Student: A leucine on the last helix of D,D-heptose 1,7-bisphosphate phosphatase lies among alanines, in a nonpolar patch with charged edges. That is the target site for a 64-residue minibinder.

Target sequence: MPMREPFLVLLDRDGTINIDRHYLGDPAGLEFLPGALDGLTALRDAGAVLAIVTNQSGIGRGMFDREQADTVNDHLLAMLGAHGVEIAHVALCPHAPDEGCDCRKPAPGLAVEAAAATGLPLAQAWVIGDKSSDTGLADAVGARGILITADRLASPAEHFTARDLVEAAAIILAEQ

Starting binder: QPTFSDIDLMIIIRILRDRTKAFVYDARNPGTGKTRKQLIEDFESVIVLAKLVLEMMKKIEPEQ

Folding the sequences together gives this model.
């Protein structure tokens, strides 16, 4: 059967895929949000190439080091892989908010890195996350944003809102 | 031969079905877990999905 054309989906980690534990430095604290696996599976089946774009200011604040952050991400990728979900790239910003960098969302650096790593254009990409910095990242790179929220009035009218990754996946499928 | 739009529509329909079944079960079993507010939010998701299905059905047959 014909192969689907791939497209890039940029995913926040904490509060979007897994429960936000605020400065998660230990893989034992990883727990999927409801609907995360089903939503990511639906996106995979639709031809999405999945990349994680994450702000980890715990590194810049000295709460854990880069090796600890990489260990958490590796464990998450293993958990996802056990359910048949591949993450093509993890782009991580280690900076505290006051360090002045080009990678901390909504600055475009993590999205540019993911696009380069996957060979896929940002113009057709989606950014999904639970914070305004995620939809701001979509704006910064000309992608489309989905805010994960129970409060559907919390986002500007130009962004979609979704309760969870299952609903986000359905929105993306309908817009394709 | 199905198009990718047809495949995607069927995926959304299955998501809608599964969310609707979960809502019906939760609404009929007031045991653990769901407040009235949460049930309303769950049904809002069902409505969003149903609307997406309808909008996509209209796009697959765009000529009038």
């Amino acid at each position: 059967m014909p192969m689907r054309e791939p497209f890039l989906v940029l995913l926040d980690r904490d509060g979007t895929i897994n429960i936000d534990r605020h400065y998660l430095g230990d893989p034992a604290g990883l727990e999927f949000l409801p609907g995360a696996l089903d939503g990511l599976t639906a996106l995979r089946d639709a031809g999405a190439v999945l990349a994680i774009v994450t702000n980890q200011s715990g590194i810049g604040r000295g709460m854990f080091d880069r090796e600890q952050a990489d260990t958490v991400n590796d464990h998450l990728l293993a958990m996802l892989g056990a359910h048949g979900v591949e993450i093509a790239h993890v782009a991580l910003c280690p900076h505290a908010p006051d360090e002045g960098c080009d990678c901390r969302k909504p600055a475009p650096g993590l999205a540019v890195e993911a696009a380069a790593a996957t060979g896929l254009p940002l113009a057709q990409a989606w950014v999904i996350g639970d914070k305004s910095s995620d939809t701001g990242l979509a704006d910064a790179v000309g992608a489309r944003g989905i805010l994960i929220t129970a409060d559907r009035l919390a986002s500007p009218a130009e962004h979609f809102t979704a309760r969870d990754l299952v609903e986000a996946a359905a929105i993306i499928l309908a817009e394709q | 031969q199905p198009t990718f739009s047809d495949i995607d529509l069927m995926i959304i329909i299955r998501i809608l079905r599964d969310r609707t079944k979960a809502f019906v079960y939760d609404a009929r079993n007031p045991g653990t877990g769901k407040t009235r507010k949460q049930l309303i939010e769950d049904f809002e998701s069902v409505i969003v999905l149903a609307k997406l299905v309808l909008e996509m059905m209209k796009k697959i047959e765009p000529e009038q």

How do they meet?

Tutor: The binder's first helix rests Asp8, Ile11 and Ile12 against that leucine, Leu173, while its second runs along the target from Arg163 to Ala174. All structures and binding effects here are computed, and only experiments could confirm them. Each variant is compared with the parent, the best design so far.

Student: What would you expect Met56→Lys to do to binding?

Tutor: Probably strengthen it greatly. On the second helix, methionine touches only the target's Ala174. Lysine keeps that contact and hydrogen-bonds to the backbone of Leu173 and Gln176, plausibly because its amine suits the free carbonyls at a helix end. Binder Ile11 also gains target Ala42, Asp45 and Ala46, while binder Phe4 loses its contacts. This becomes the parent.

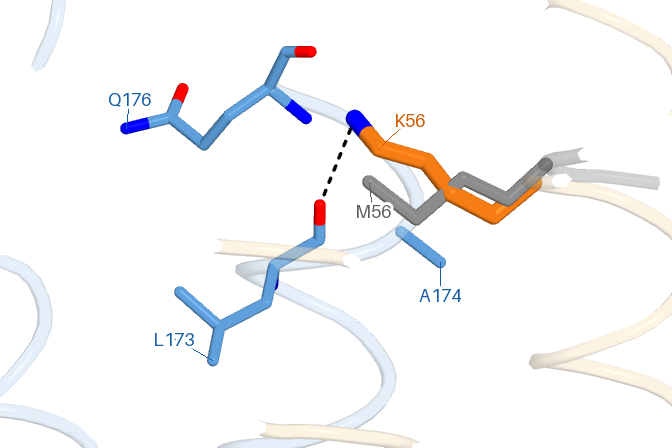
Met56→Lys beside target Leu173, Ala174 and Gln176, with the old side chain gray, the new one orange and target residues blue. Only one of the repeated predictions is pictured each time, with dashes for its possible hydrogen bonds; the discussion ignores those that don't recur across predictions.

Student: Where does Ile15→Tyr stand relative to the parent?

Tutor: Far behind, by prediction. This first-helix isoleucine touches target Ala42, whereas tyrosine finds no lasting partner. The binder shifts and its Ile11 loses the contacts just gained, suggesting the ring is too bulky here.

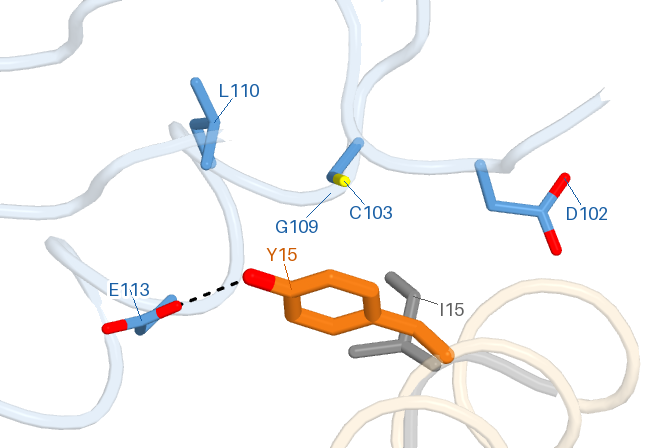
Ile15→Tyr, with the old binder laid onto the new pose, near target Asp102, Cys103, Leu110 and Glu113.

Student: Following Arg19→Tyr + Lys56→Leu, how does the binder compare?

Tutor: It is predicted to bind far worse, and cannot be placed reliably. In the parent, first-helix Arg19 forms a salt bridge with target Asp164 and leans on Val166, though it lies near the like-charged Arg163. Tyrosine cannot make that bridge, nor leucine the hydrogen bonds of Lys56, so either loss could matter.

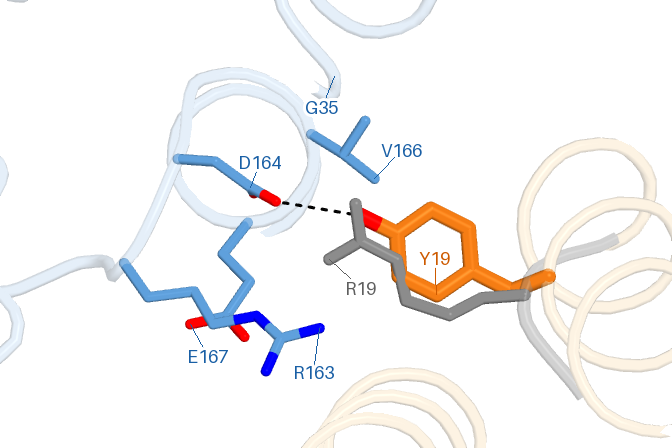
Arg19→Tyr near target Arg163, Asp164 and Val166.

Student: Which way does affinity move with Ile15→Trp + Arg19→Phe?

Tutor: Sharply downward in the prediction, with no dependable binding arrangement. Tryptophan may crowd the space by target Ala42, and phenylalanine has no charge for Asp164. Their effects cannot be separated here.

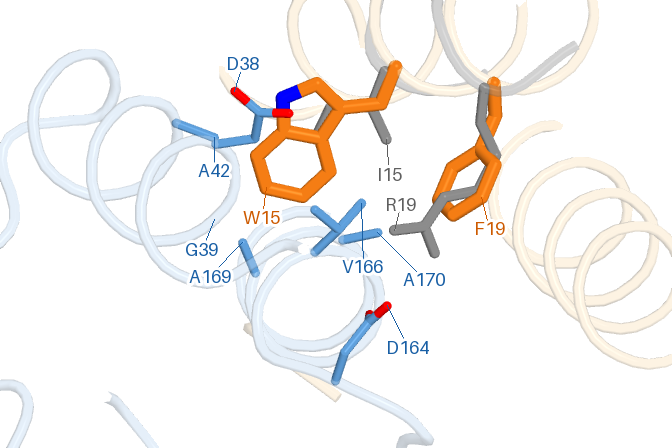
Ile15→Trp + Arg19→Phe laid onto the parent's pose, near target Ala42, Asp164, Val166 and Ala170.

Student: Would Lys56→Val be a gain or a loss?

Tutor: A large predicted loss. Valine still touches target Ala174, but the backbone hydrogen bonds vanish, as do the added contacts of binder Ile11. Binder Glu55 also sits near the target's similarly charged Glu175. As with methionine, nonpolar contact seems a poor substitute for the amine.

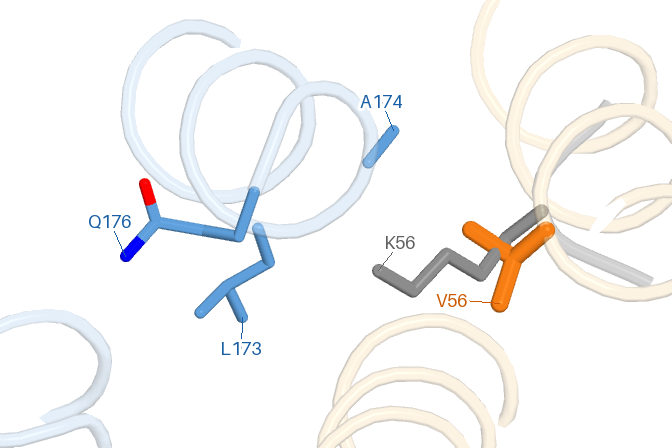
Lys56→Val beside target Leu173, Ala174 and Gln176.

Student: What should Arg19→Leu do to binding, if anything?

Tutor: Probably weaken it severely, leaving the binder's placement uncertain. Leucine could in principle cover target Val166 but cannot pair with Asp164, which suggests the salt bridge matters.

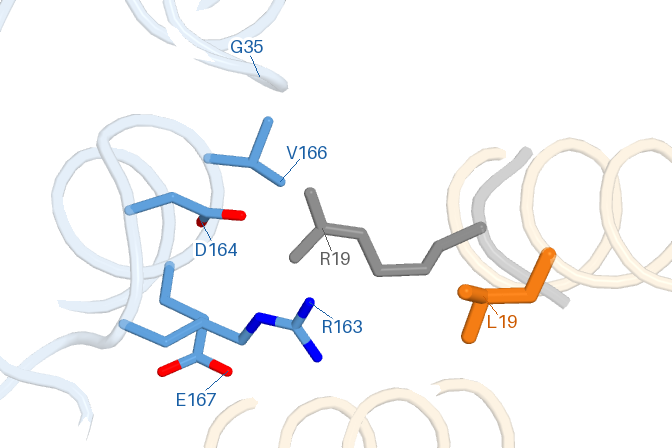
Arg19→Leu laid onto the parent's pose, near target Arg163, Asp164 and Val166.

Student: Where does Ile12→Thr + Lys56→Leu rank?

Tutor: Far behind in predicted binding, without a trustworthy pose. The parent's Ile12 nestles among target Ala170, Leu173 and Ala174, which should suit a smaller, polar threonine less well. Losing Lys56 might be enough by itself, however.

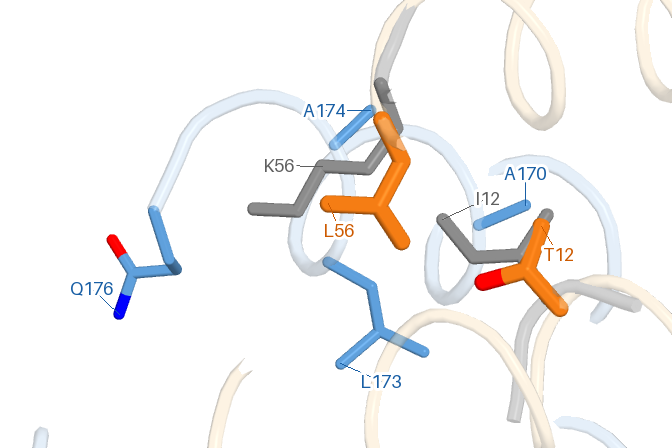
Ile12→Thr + Lys56→Leu beside target Ala170, Leu173, Ala174 and Gln176.

Student: How does the binder fare after Asp42→Glu + Leu52→Lys?

Tutor: It is expected to bind much worse, and no clear arrangement emerges. On the parent's second helix, Asp42 pairs with target Arg163, and Leu52 covers target Ala170, Ile171 and Ala174. Glutamate keeps the negative charge, so burying lysine is the likelier cause, though neither change is isolated.

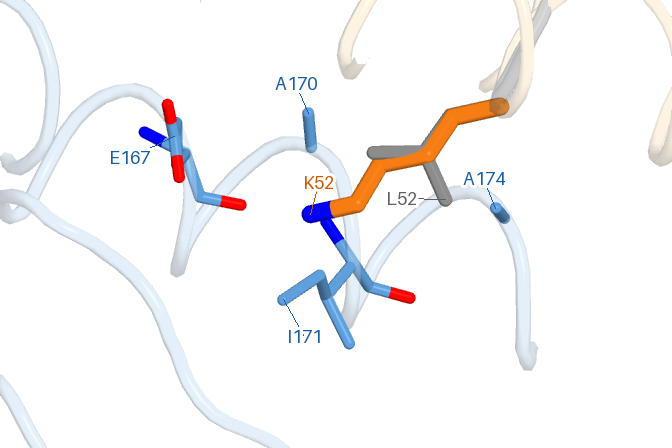
Leu52→Lys laid onto the parent's pose, near target Ala170, Ile171 and Ala174.

Student: In which direction does Arg19→Tyr alone take affinity?

Tutor: Steeply downward, as computed. Even with Lys56 intact, the binder has no reliable position. Tyrosine's hydroxyl apparently cannot replace a positive charge opposite target Asp164.

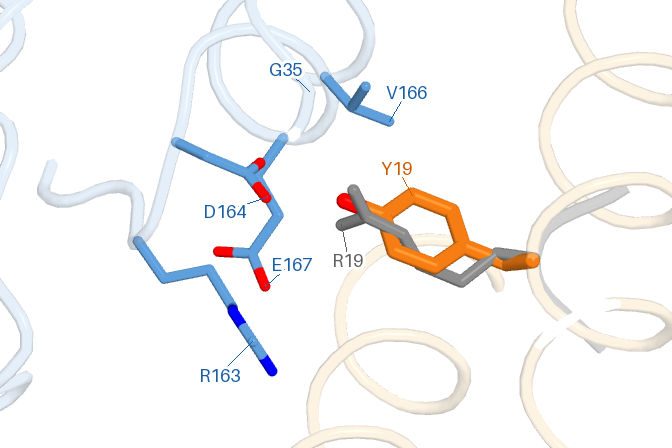
Arg19→Tyr laid onto the parent's pose, near target Arg163, Asp164 and Val166.

Student: Is Phe4→Pro + Glu55→Lys a gain or a loss?

Tutor: A predicted gain. Neither old residue has a steady partner. Proline, at the start of the first helix, touches target Met3 and Arg4 and makes a backbone hydrogen bond to the latter. On the second helix, the reversed charge gives Lys55 a salt bridge with target Glu175. Binder Ile15 also trades target Ala42 for Val166. Either change could be responsible, and both are carried forward.

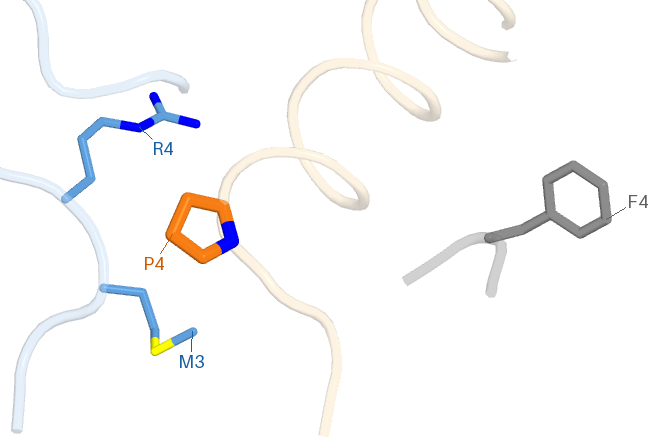
Phe4→Pro, with the old binder laid onto the new pose, beside target Met3 and Arg4.

Student: What do you expect from Ile11→Met + Arg19→Phe?

Tutor: Probably much weaker binding. Methionine keeps target Ala42, Asp45 and Leu173 but loses Ala46. Phenylalanine gives up Asp164 and Val166, merely grazing Arg163. The salt bridge from binder Arg14 to target Asp45 goes too. Given the other Arg19 variants, methionine need not be at fault.

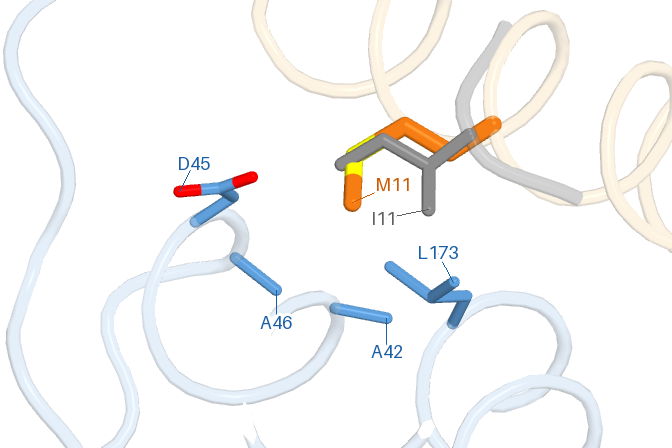
Ile11→Met among target Ala42, Asp45, Ala46 and Leu173.

Student: Where does Glu63→Asp stand?

Tutor: About level in predicted binding. Neither acid holds onto the target from this loop at the binder's tail, and the parent stays.

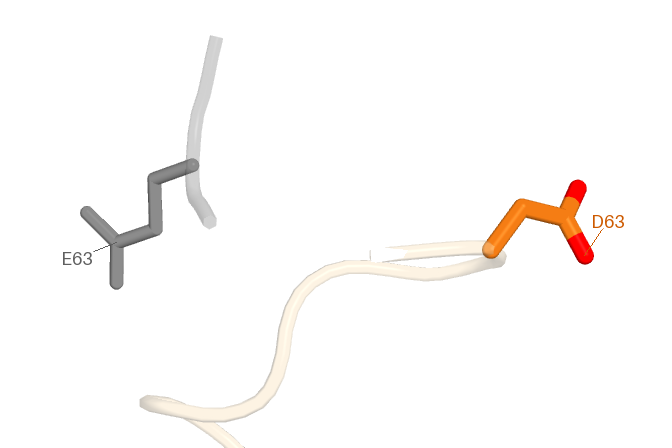
Glu63→Asp, with the old binder laid onto the new pose and no target residue near enough to draw.

Student: How does Arg14→Thr + Leu49→Phe compare?

Tutor: Its modelled binding is far worse. On the second helix, leucine touches target Glu167, and phenylalanine adds Val166 and Ala170. On the first, threonine forfeits the bridge to target Asp45. That loss or crowding by the ring could explain it, so more contact is no guarantee.

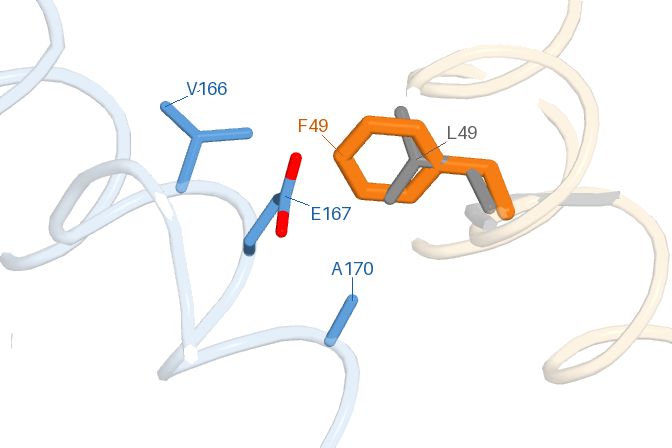
Leu49→Phe beside target Val166, Glu167 and Ala170.

Student: Which way does Ile12→Tyr move affinity?

Tutor: Far downward, by prediction, with no convincing placement. Isoleucine fits against target Ala170, Leu173 and Ala174. Alanines let helices approach closely, probably leaving too little room for tyrosine.

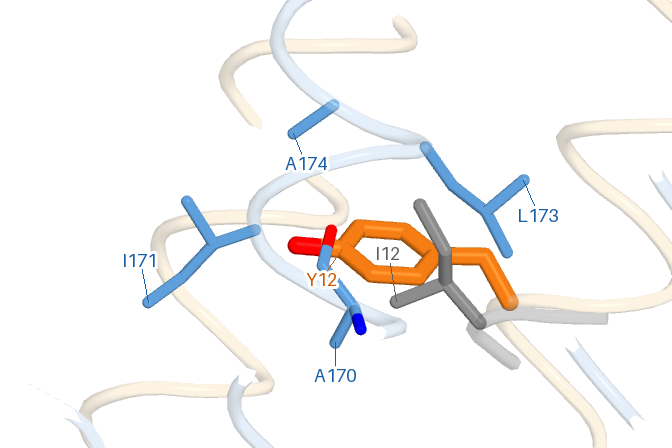
Ile12→Tyr beside target Ala170, Ile171, Leu173 and Ala174.

Student: Would Ile15→Arg + Glu44→Lys help or hurt?

Tutor: It is predicted to hurt badly, and the pose is unresolved. Arginine brings a long, charged chain where isoleucine meets target Val166. Second-helix Glu44 only brushes target Arg152, but lysine could repel it. Either might contribute.

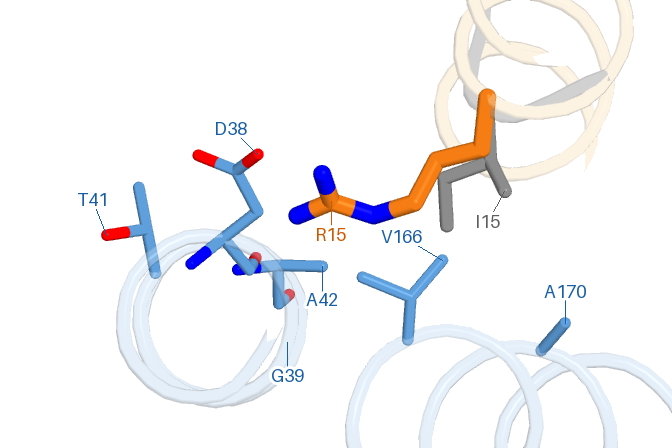
Ile15→Arg laid onto the parent's pose, near target Asp38, Ala42, Val166 and Ala170.

Student: What would Asp42→Leu do to binding strength?

Tutor: Probably little or nothing. The salt bridge with target Arg163 disappears and leucine finds no replacement. The contacts don't explain this tolerance, though exposed ion pairs often contribute little. The parent stays.

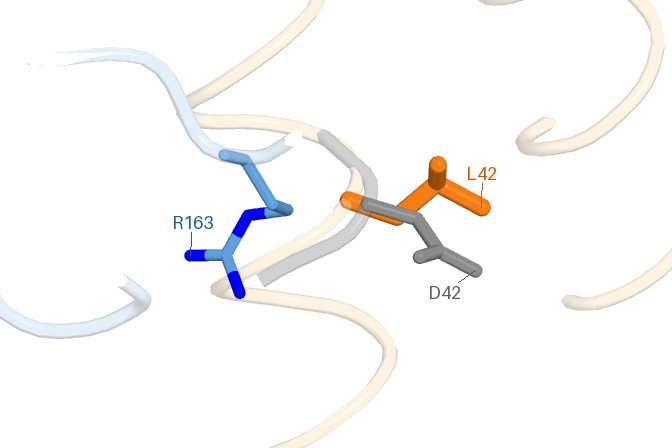
Asp42→Leu beside target Arg163.

Student: Where does Ile15→Leu fall relative to the parent?

Tutor: Ahead in predicted binding. Isoleucine touches only target Val166, while leucine spans Ala42, Val166 and Ala170. Branching farther from the backbone seems to fill this hollow without an aromatic ring's bulk. Binder Val48 and Leu49 also gain target Glu167 and Val166, respectively. The change is kept.

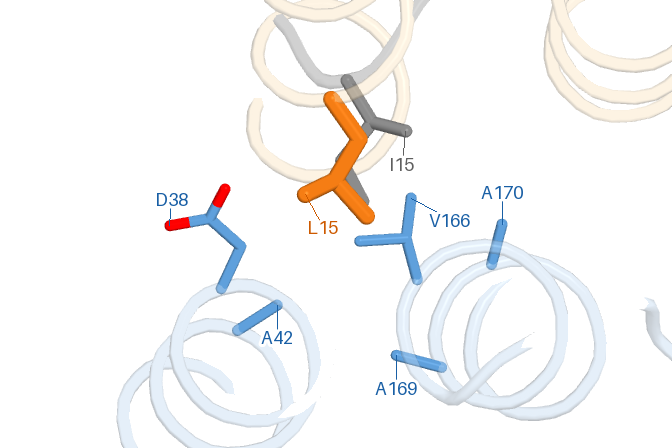
Ile15→Leu among target Ala42, Val166, Ala169 and Ala170.

Student: Following Pro2→Tyr, how does the binder compare?

Tutor: It is expected to bind comparably. Neither residue engages the target steadily from the binder's opening loop, so proline remains.

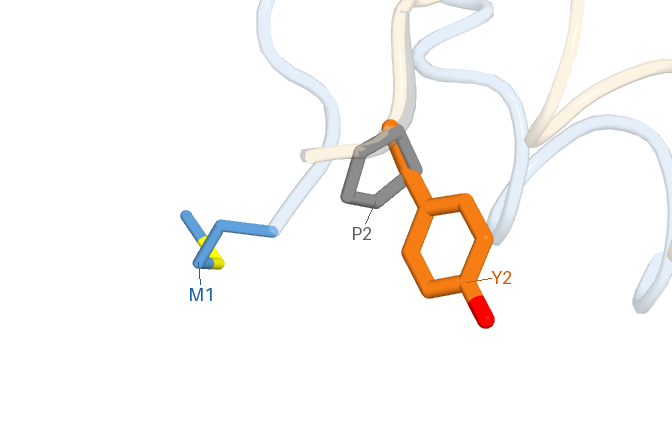
Pro2→Tyr near target Met1.

Student: Which design is best overall?

Tutor: The one with Phe4→Pro + Ile15→Leu + Glu55→Lys + Met56→Lys. It is predicted to bind far better than the start, with a confidently modelled interface.

Its sequence: QPTPSDIDLMIIIRLLRDRTKAFVYDARNPGTGKTRKQLIEDFESVIVLAKLVLKKMKKIEPEQ

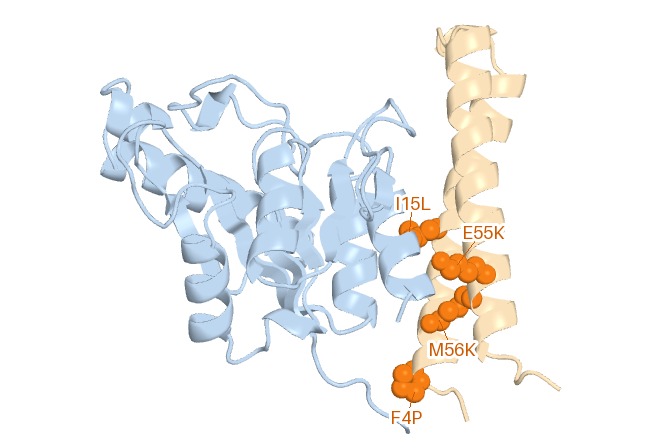
The final complex, with the target pale blue, the binder pale orange and side chains that differ from the start as orange spheres.

Student: So what does this target want from a binder?

Tutor: The predictions favor a core of medium-sized aliphatic side chains. Binder Ile11, Ile12, Leu15 and Leu52 cover the patch around target Ala42, Val166, Ala170, Leu173 and Ala174, with leucine preferred over isoleucine at 15.

Around that core, they favor well-placed positive charges, most clearly binder Arg19 against target Asp164 and binder Lys56 at the end of the target's last helix. Binder Arg14 and Lys55 pair with target Asp45 and Glu175, but their support, like that for binder Pro4, comes only from combined changes.

They argue against aromatic bulk at binder positions 12 and 15, uncharged replacements at 19 and 56, and, less certainly, charge inside the core. Binder positions 2, 42 and 63 appear more forgiving.